The target is a HIT domain-containing protein from Myxococcota.

Target sequence: MSTPLWAPWRMPYLLRSDETAKGKGGCFFCEHPRSASAFRENLVVVVQEHASVCLNRYPFTPSHLLVAPRRHVADLAELSNEEYAALMALLRESTVRLRRAVSCSAMNVGFNLGRDAGAGVADHVHGHIVPRWAGDSNFMPVLADVRVMPEYLDDAWQRLYAAFADLPGERAPAPVSPASGEAG

Starting binder sequence: DDDLPTLSGVKLEIVSEDEEYPQVKIIIEDKPDYLMKQAALNKKGDVVAVMLYSKNGAKPTAYKLD

Here is the predicted structure of the unmutated complex.
Amino acid sequence: MSTPLWAPWRMPYLLRSDETAKGKGGCFFCEHPRSASAFRENLVVVVQEHASVCLNRYPFTPSHLLVAPRRHVADLAELSNEEYAALMALLRESTVRLRRAVSCSAMNVGFNLGRDAGAGVADHVHGHIVPRWAGDSNFMPVLADVRVMPEYLDDAWQRLYAAFADLPGERAPAPVSPASGEAG
Amino acid sequence: DDDLPTLSGVKLEIVSEDEEYPQVKIIIEDKPDYLMKQAALNKKGDVVAVMLYSKNGAKPTAYKLD
């Protein structure tokens, strides 16, 4: 009997409402930028003094990026002028590198401020950068009653890691090749 | 475009099955030159469609599975 043995992403992906239940354990926008040795595991691309960039684990489109201030605040209005300028500069630099990395033809860029706007993490403000391609909604006729599973996130992370190489900030140690069996 | 072209030979390779972020690779032996892939899964967890993205920014190509 072949159960759906490998539907491990069915649980968290199909149960996305569980995001609110995990808010008890701490904020990943606060936690994940803390140690460069864990950036790859945590999908963190770059960390600067006032803001950081990571991949979304539940992307609308491939390589969907999140840009967040380092400080745990719920709204843009709570940022100092310096923090706001740094966040928006990093957001701008991220759009340049994302377009180069995935050759998207357009992007949706924006913030969901507050839970009623659809923010998954309402207590730590973050910007979305969603790459778009002509006809990328071609899944719509097929997507009735389905869920979209992202590409292998480590592949996306490595692509964005390379694309952000010329941006100042703290980054994970250079990745090793997984195919050669070098990692012990 | 009611009728997506069909594709066979799509496999999911489990890379990590533990923890909060289980991971798979989408393997398509007959389509080697794509930058990124996405899969659509039904409620049972079966792959029913894939979307393939090229390096040159061309319109992504969607396929349904047999």

All structures and outcomes are computed rather than measured, with each substitution's effect inferred from a model of the interface.

The first candidate changes binder Val24, which touches target Met149, to Leu. For this variant, predicted binding persists essentially unchanged. Leucine keeps the same contact, so its extra carbon seems to add little. The starting design remains the parent.

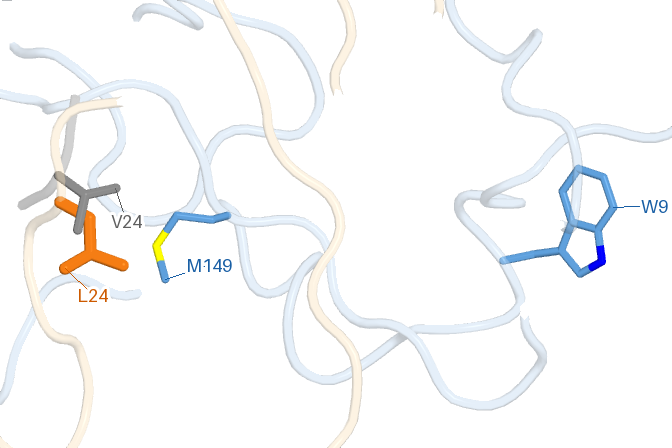
Val24 to Leu near target Trp9 and Met149, with the old side chain gray, the new one orange and target residues blue. Each close-up shows one of several predicted models, with close polar atoms joined by dashes; the discussion ignores those that don't recur across predictions.

Next, binder Glu17 goes to Asp and Val50 to Ile. Glu17 has no consistent target contact, while Val50 grazes target Phe139. The variant is predicted to bind about as well as the parent. Neither conservative substitution alters its position's contacts, and neither is kept.

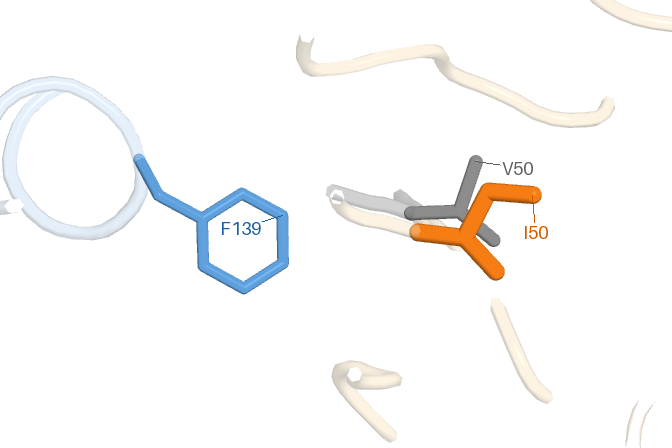
Val50 to Ile beside target Phe139.

Binder Met36 to Arg replaces a third-strand residue lying against target Pro62, Val102, Trp133, Glu151 and Arg159. The modelled effect on binding: severe impairment. The binder cannot be placed reliably. A long, positive side chain may fit poorly among these largely nonpolar neighbours, especially beside target Arg159.

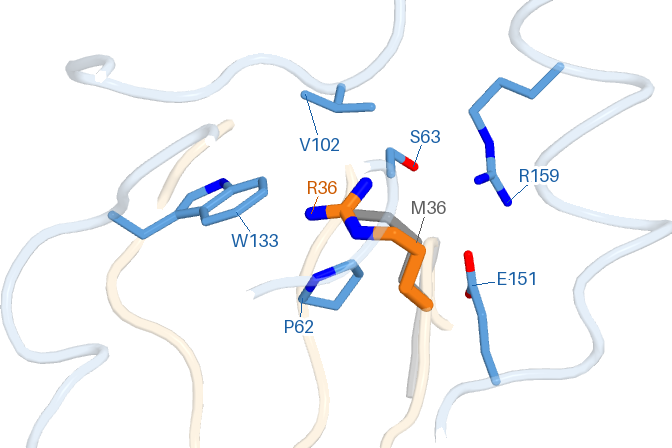
Met36 to Arg among target Pro62, Val102, Trp133, Glu151 and Arg159.

Binder Leu12, resting against target Met149 from the first strand, becomes Ile. For this variant, computed binding stays about level. Isoleucine has no regular target contact, suggesting that the leucine contributes little. The parent is retained.

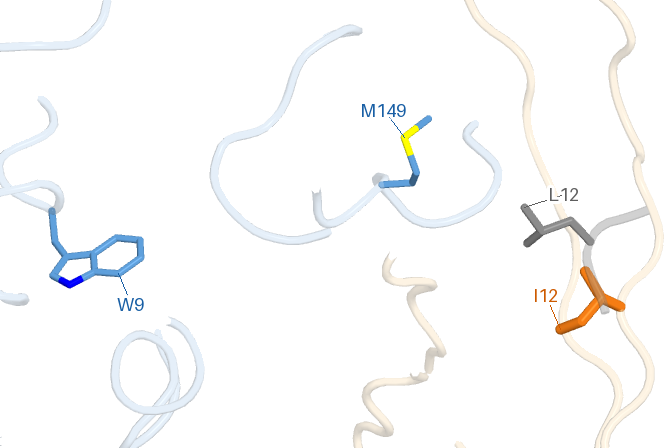
Leu12 to Ile near target Trp9 and Met149.

Binder Met36 to Tyr is paired with Lys37 to Val. The methionine occupies the site around target Pro62 and Val102, and the lysine brushes target Pro150 and Glu151. The variant is predicted to bind worse. No dependable arrangement emerges. The rigid ring may be too bulky, but its effect cannot be separated from the valine's.

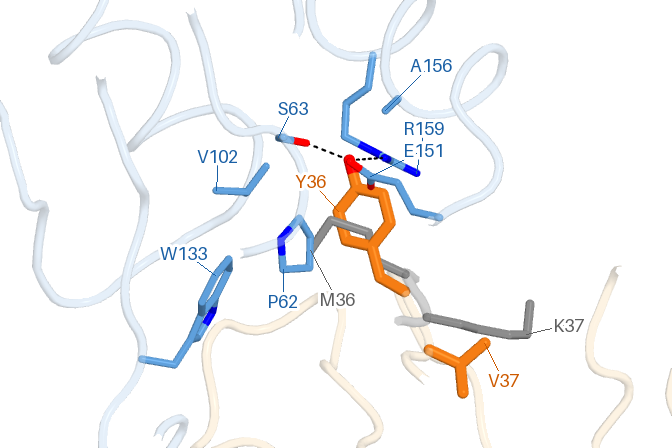
Met36 to Tyr and Lys37 to Val, with target Pro62, Val102, Trp133, Glu151 and Arg159.

Another candidate combines binder Val15 to Met and Met36 to Gln. Val15 touches target Tyr152, and Met36 the cluster including target Pro62, Val102 and Trp133. The predicted effect on binding: improvement, making this the parent. Met15 still meets target Tyr152, while Gln36 keeps target Pro62, Val102 and Glu151 and hydrogen-bonds to Ser63. Binder Lys25 also gains a salt bridge to target Asp155. Glutamine plausibly suits the site by adding a polar tip at roughly methionine's size, though neither substitution is tested alone.

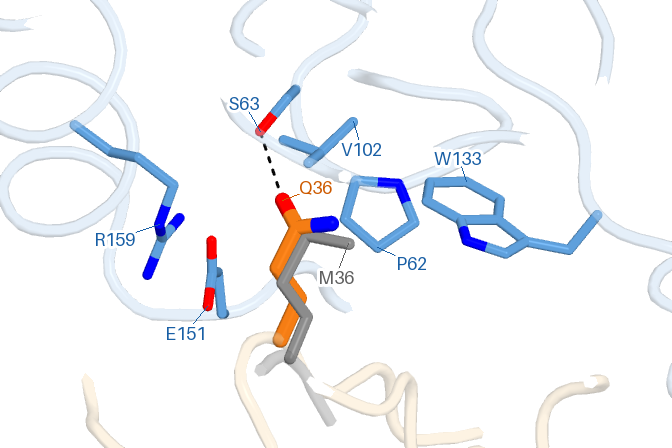
Met36 to Gln among target Pro62, Ser63, Val102, Trp133, Glu151 and Arg159.

Binder Val10, a loop residue without a regular target partner, becomes Arg. For this variant, predicted binding deteriorates. Arginine finds no partner either, and binder Val24 loses contact with target Met149. The effect may be indirect, and the contacts give no clear cause.

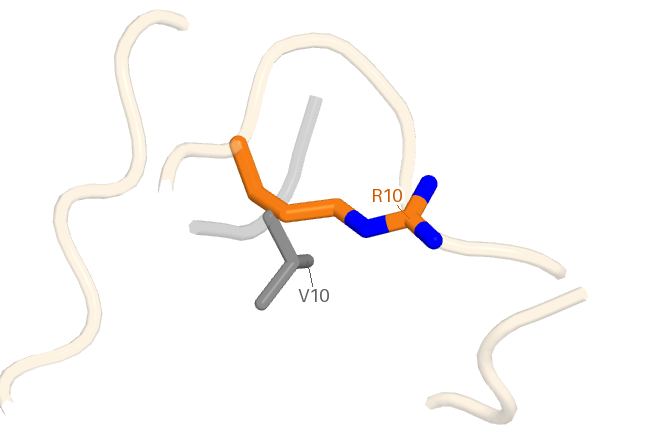
Val10 to Arg, with the old binder laid onto the new pose and no target residue near enough to draw.

Binder Val47 to Ala accompanies Ala62 to Thr. Val47 is a loop residue making no stable target contact, and Ala62 meets target Phe139 from the fifth strand. The variant is expected to bind worse. Thr62 still meets that ring and binder Lys43 reaches target Asp145, but binder Glu20 now lies near target Glu19. Charge repulsion or threonine's polar branch could be responsible, and neither substitution can be singled out.

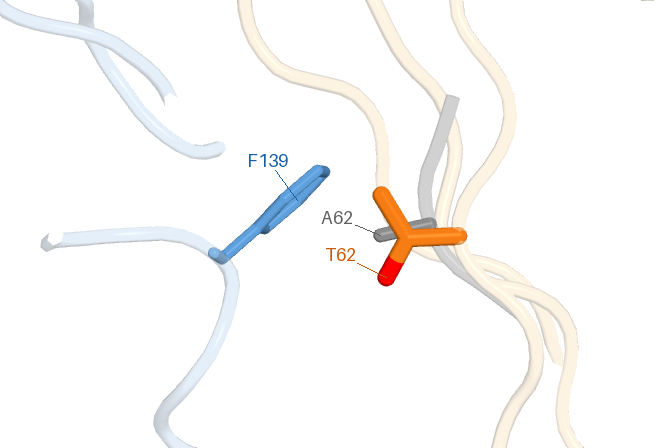
Ala62 to Thr beside target Phe139.

Binder Val50, in glancing contact with target Phe139 from the fourth strand, becomes Asp. The computed effect on binding: a large loss. The complex has no trustworthy geometry. Since isoleucine is tolerated here, the likely problem is a charged residue that suits neither a strand nor an aromatic neighbour.

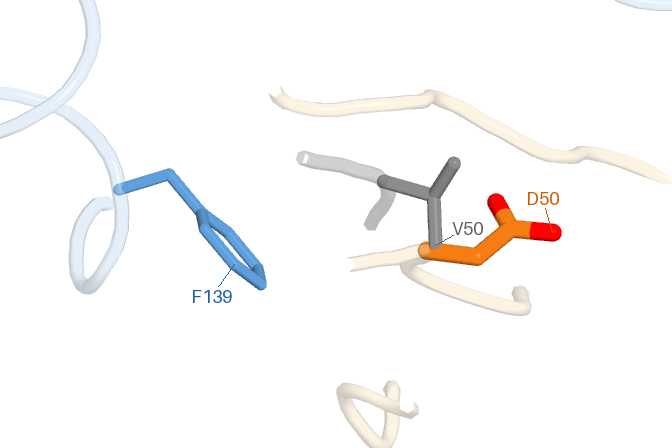
Val50 to Asp beside target Phe139.

Binder Lys37, whose backbone pairs with that of target Glu151 in the parent, becomes His. For this variant, predicted binding improves, and His37 is carried forward. It keeps a backbone hydrogen bond to target Glu151 and also leans against it. Binder Val24 gains a backbone bond to target Pro150, and binder Pro22 replaces it against target Met149. Binder Gln36 trades its contact with target Glu151 for a hydrogen bond to Arg159. The ring may help the neighbouring strands settle against the target.

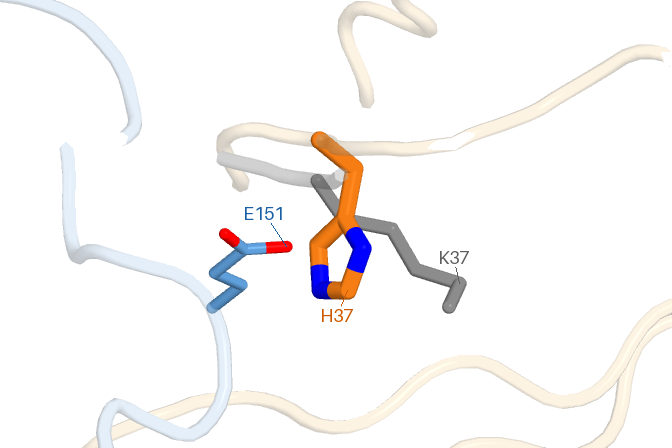
Lys37 to His beside target Glu151.

In the binder's loops, Asp18 goes to Glu and Ala58 to Glu. The original residues skim target Tyr58 and Trp133, respectively. The variant is predicted to bind worse. Glu18 has no lasting contact, and Glu58 stays at the edge of target Trp133. These small differences leave the decline unexplained.

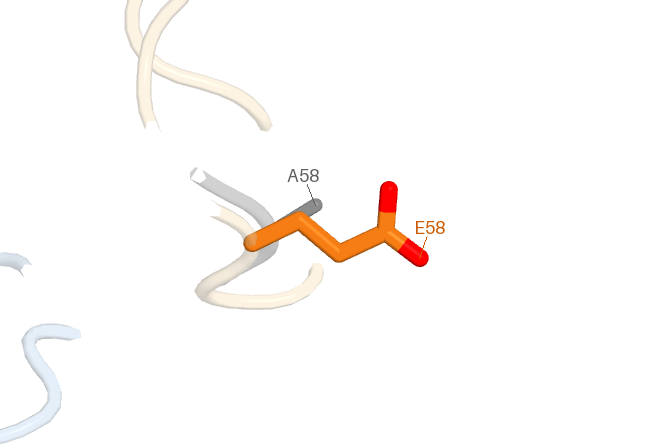
Ala58 to Glu, with no target residue near enough to draw.

Binder Met51, lying against target Phe139 from the fourth strand, becomes Glu. The modelled effect on binding: improvement, and this candidate becomes the parent. Glu51 keeps the ring contact and hydrogen-bonds to the backbone of target Ser137 and Asn138. Its carbon stem probably stands in for methionine while its carboxylate anchors the loop. Elsewhere, binder Gln38 switches its hydrogen bond from the target Phe60 backbone to target Arg10. Binder Tyr21 and Lys59 reach target Tyr13 and Gly135, respectively, although binder His37 loses its bond to target Glu151.

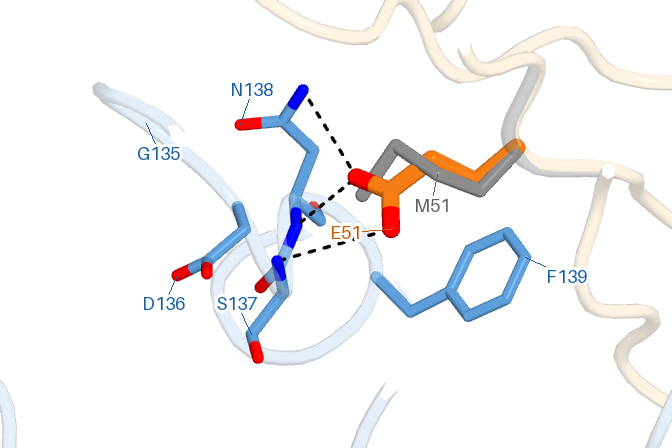
Met51 to Glu beside the target loop from Gly135 to Phe139.

Binder Gln38, which bonds to target Arg10 and touches Pro62 and Val148, becomes Asn. For this variant, predicted binding deteriorates sharply. Asn38 bonds to the target Phe60 backbone and touches Pro62 and Phe139. The binder shifts, losing contacts that include the salt bridge from its Glu20 to target Arg16. The shorter amide apparently cannot reach the same partners.

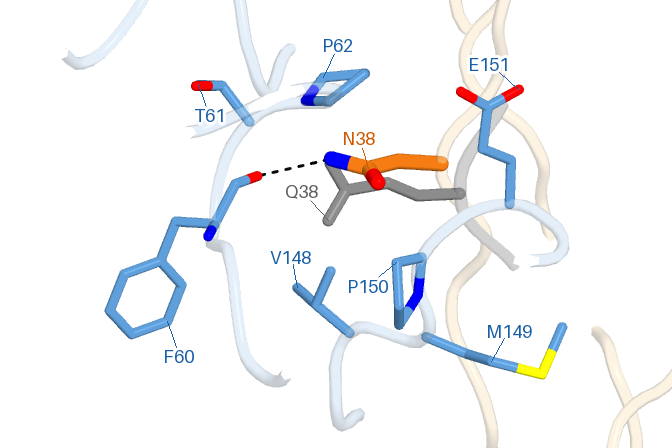
Gln38 to Asn near target Phe60, Pro62 and Val148.

Binder Pro32 to Asp comes with Ala39 to Ile. Pro32 has no consistent target contact, while Ala39 pairs backbone to backbone with target Met149. The variant is predicted to bind far worse. Ile39 keeps that bond and adds side-chain contact, but binder Gln23 loses its hold on target Leu153, and binder Tyr21 leaves target Tyr13. Added bulk may displace these residues, and losing proline may loosen its loop.

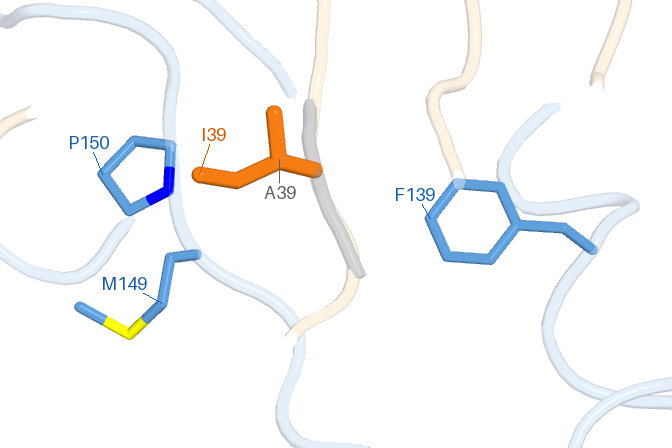
Ala39 to Ile near target Phe139, Met149 and Pro150.

Binder Asn56, a loop residue just within reach of target Ser103, becomes Asp. The computed effect on binding: severe impairment. The local contact is unchanged, while binder Gln38 loses its bond to target Arg10. The contacts do not show why the new charge costs so much.

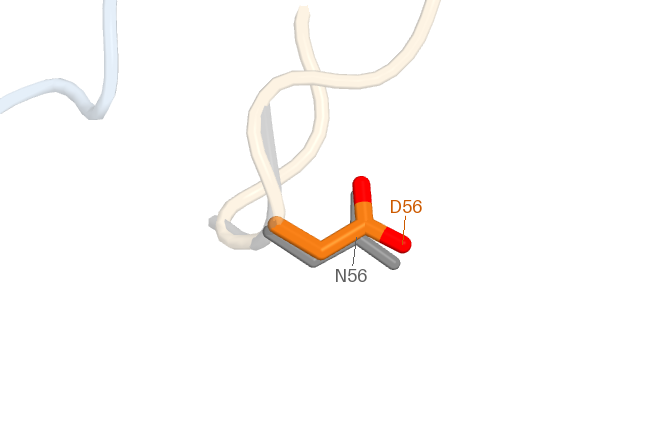
Asn56 to Asp, with no target residue near enough to draw.

Binder Ala39, the backbone partner of target Met149, now goes to Ile alone. For this variant, predicted binding deteriorates. Isoleucine again adds contact with target Met149, and binder His37 regains a backbone bond to target Glu151. However, binder Tyr21, Gln23 and Val24 lose contacts with target Tyr13, Leu153 and Pro150, respectively. Bulk here seems to disturb the wider fit, and the steeper loss in the earlier pair suggests that Pro32 to Asp adds its own cost.

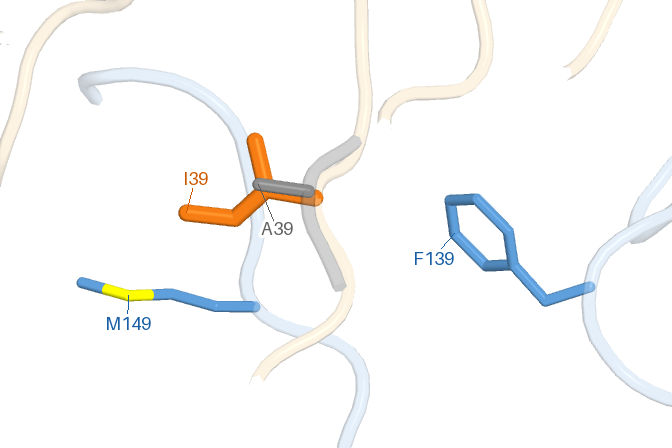
Ala39 to Ile near target Phe139 and Met149.

The best design carries Val15 to Met, Met36 to Gln, Lys37 to His and Met51 to Glu, and is predicted to bind far better than the start.

Final sequence: DDDLPTLSGVKLEIMSEDEEYPQVKIIIEDKPDYLQHQAALNKKGDVVAVELYSKNGAKPTAYKLD

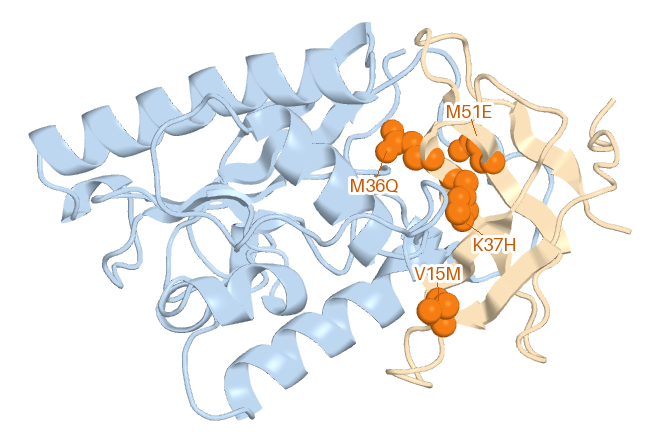
The final complex, with the target pale blue, the binder pale orange and side chains that differ from the start as orange spheres.

The predictions favor a binder that pairs its backbone with the target stretch from Arg147 to Tyr152, through binder Val24, Ala39 and Leu41. Along the binder's third strand, they favor a slim, neutral amide at 36 for target Ser63 and Arg159, histidine at 37 against target Glu151, glutamine's full reach at 38 and a small side chain at 39. Binder position 51 does well with glutamate, which both touches target Phe139 and bonds to the adjacent backbone. Around these, binder Met15, Tyr21 and Tyr53 meet target aromatic rings, while binder Glu20 and Lys25 form salt bridges to target Arg16 and Asp155.

In the binder, the predictions disfavor arginine and possibly tyrosine at 36, a shorter amide at 38, bulk at 39 and aspartate in place of a branched nonpolar residue at 50. They also disfavor arginine at 10 and aspartate at 56, so even loops with little target contact may not tolerate a new charge.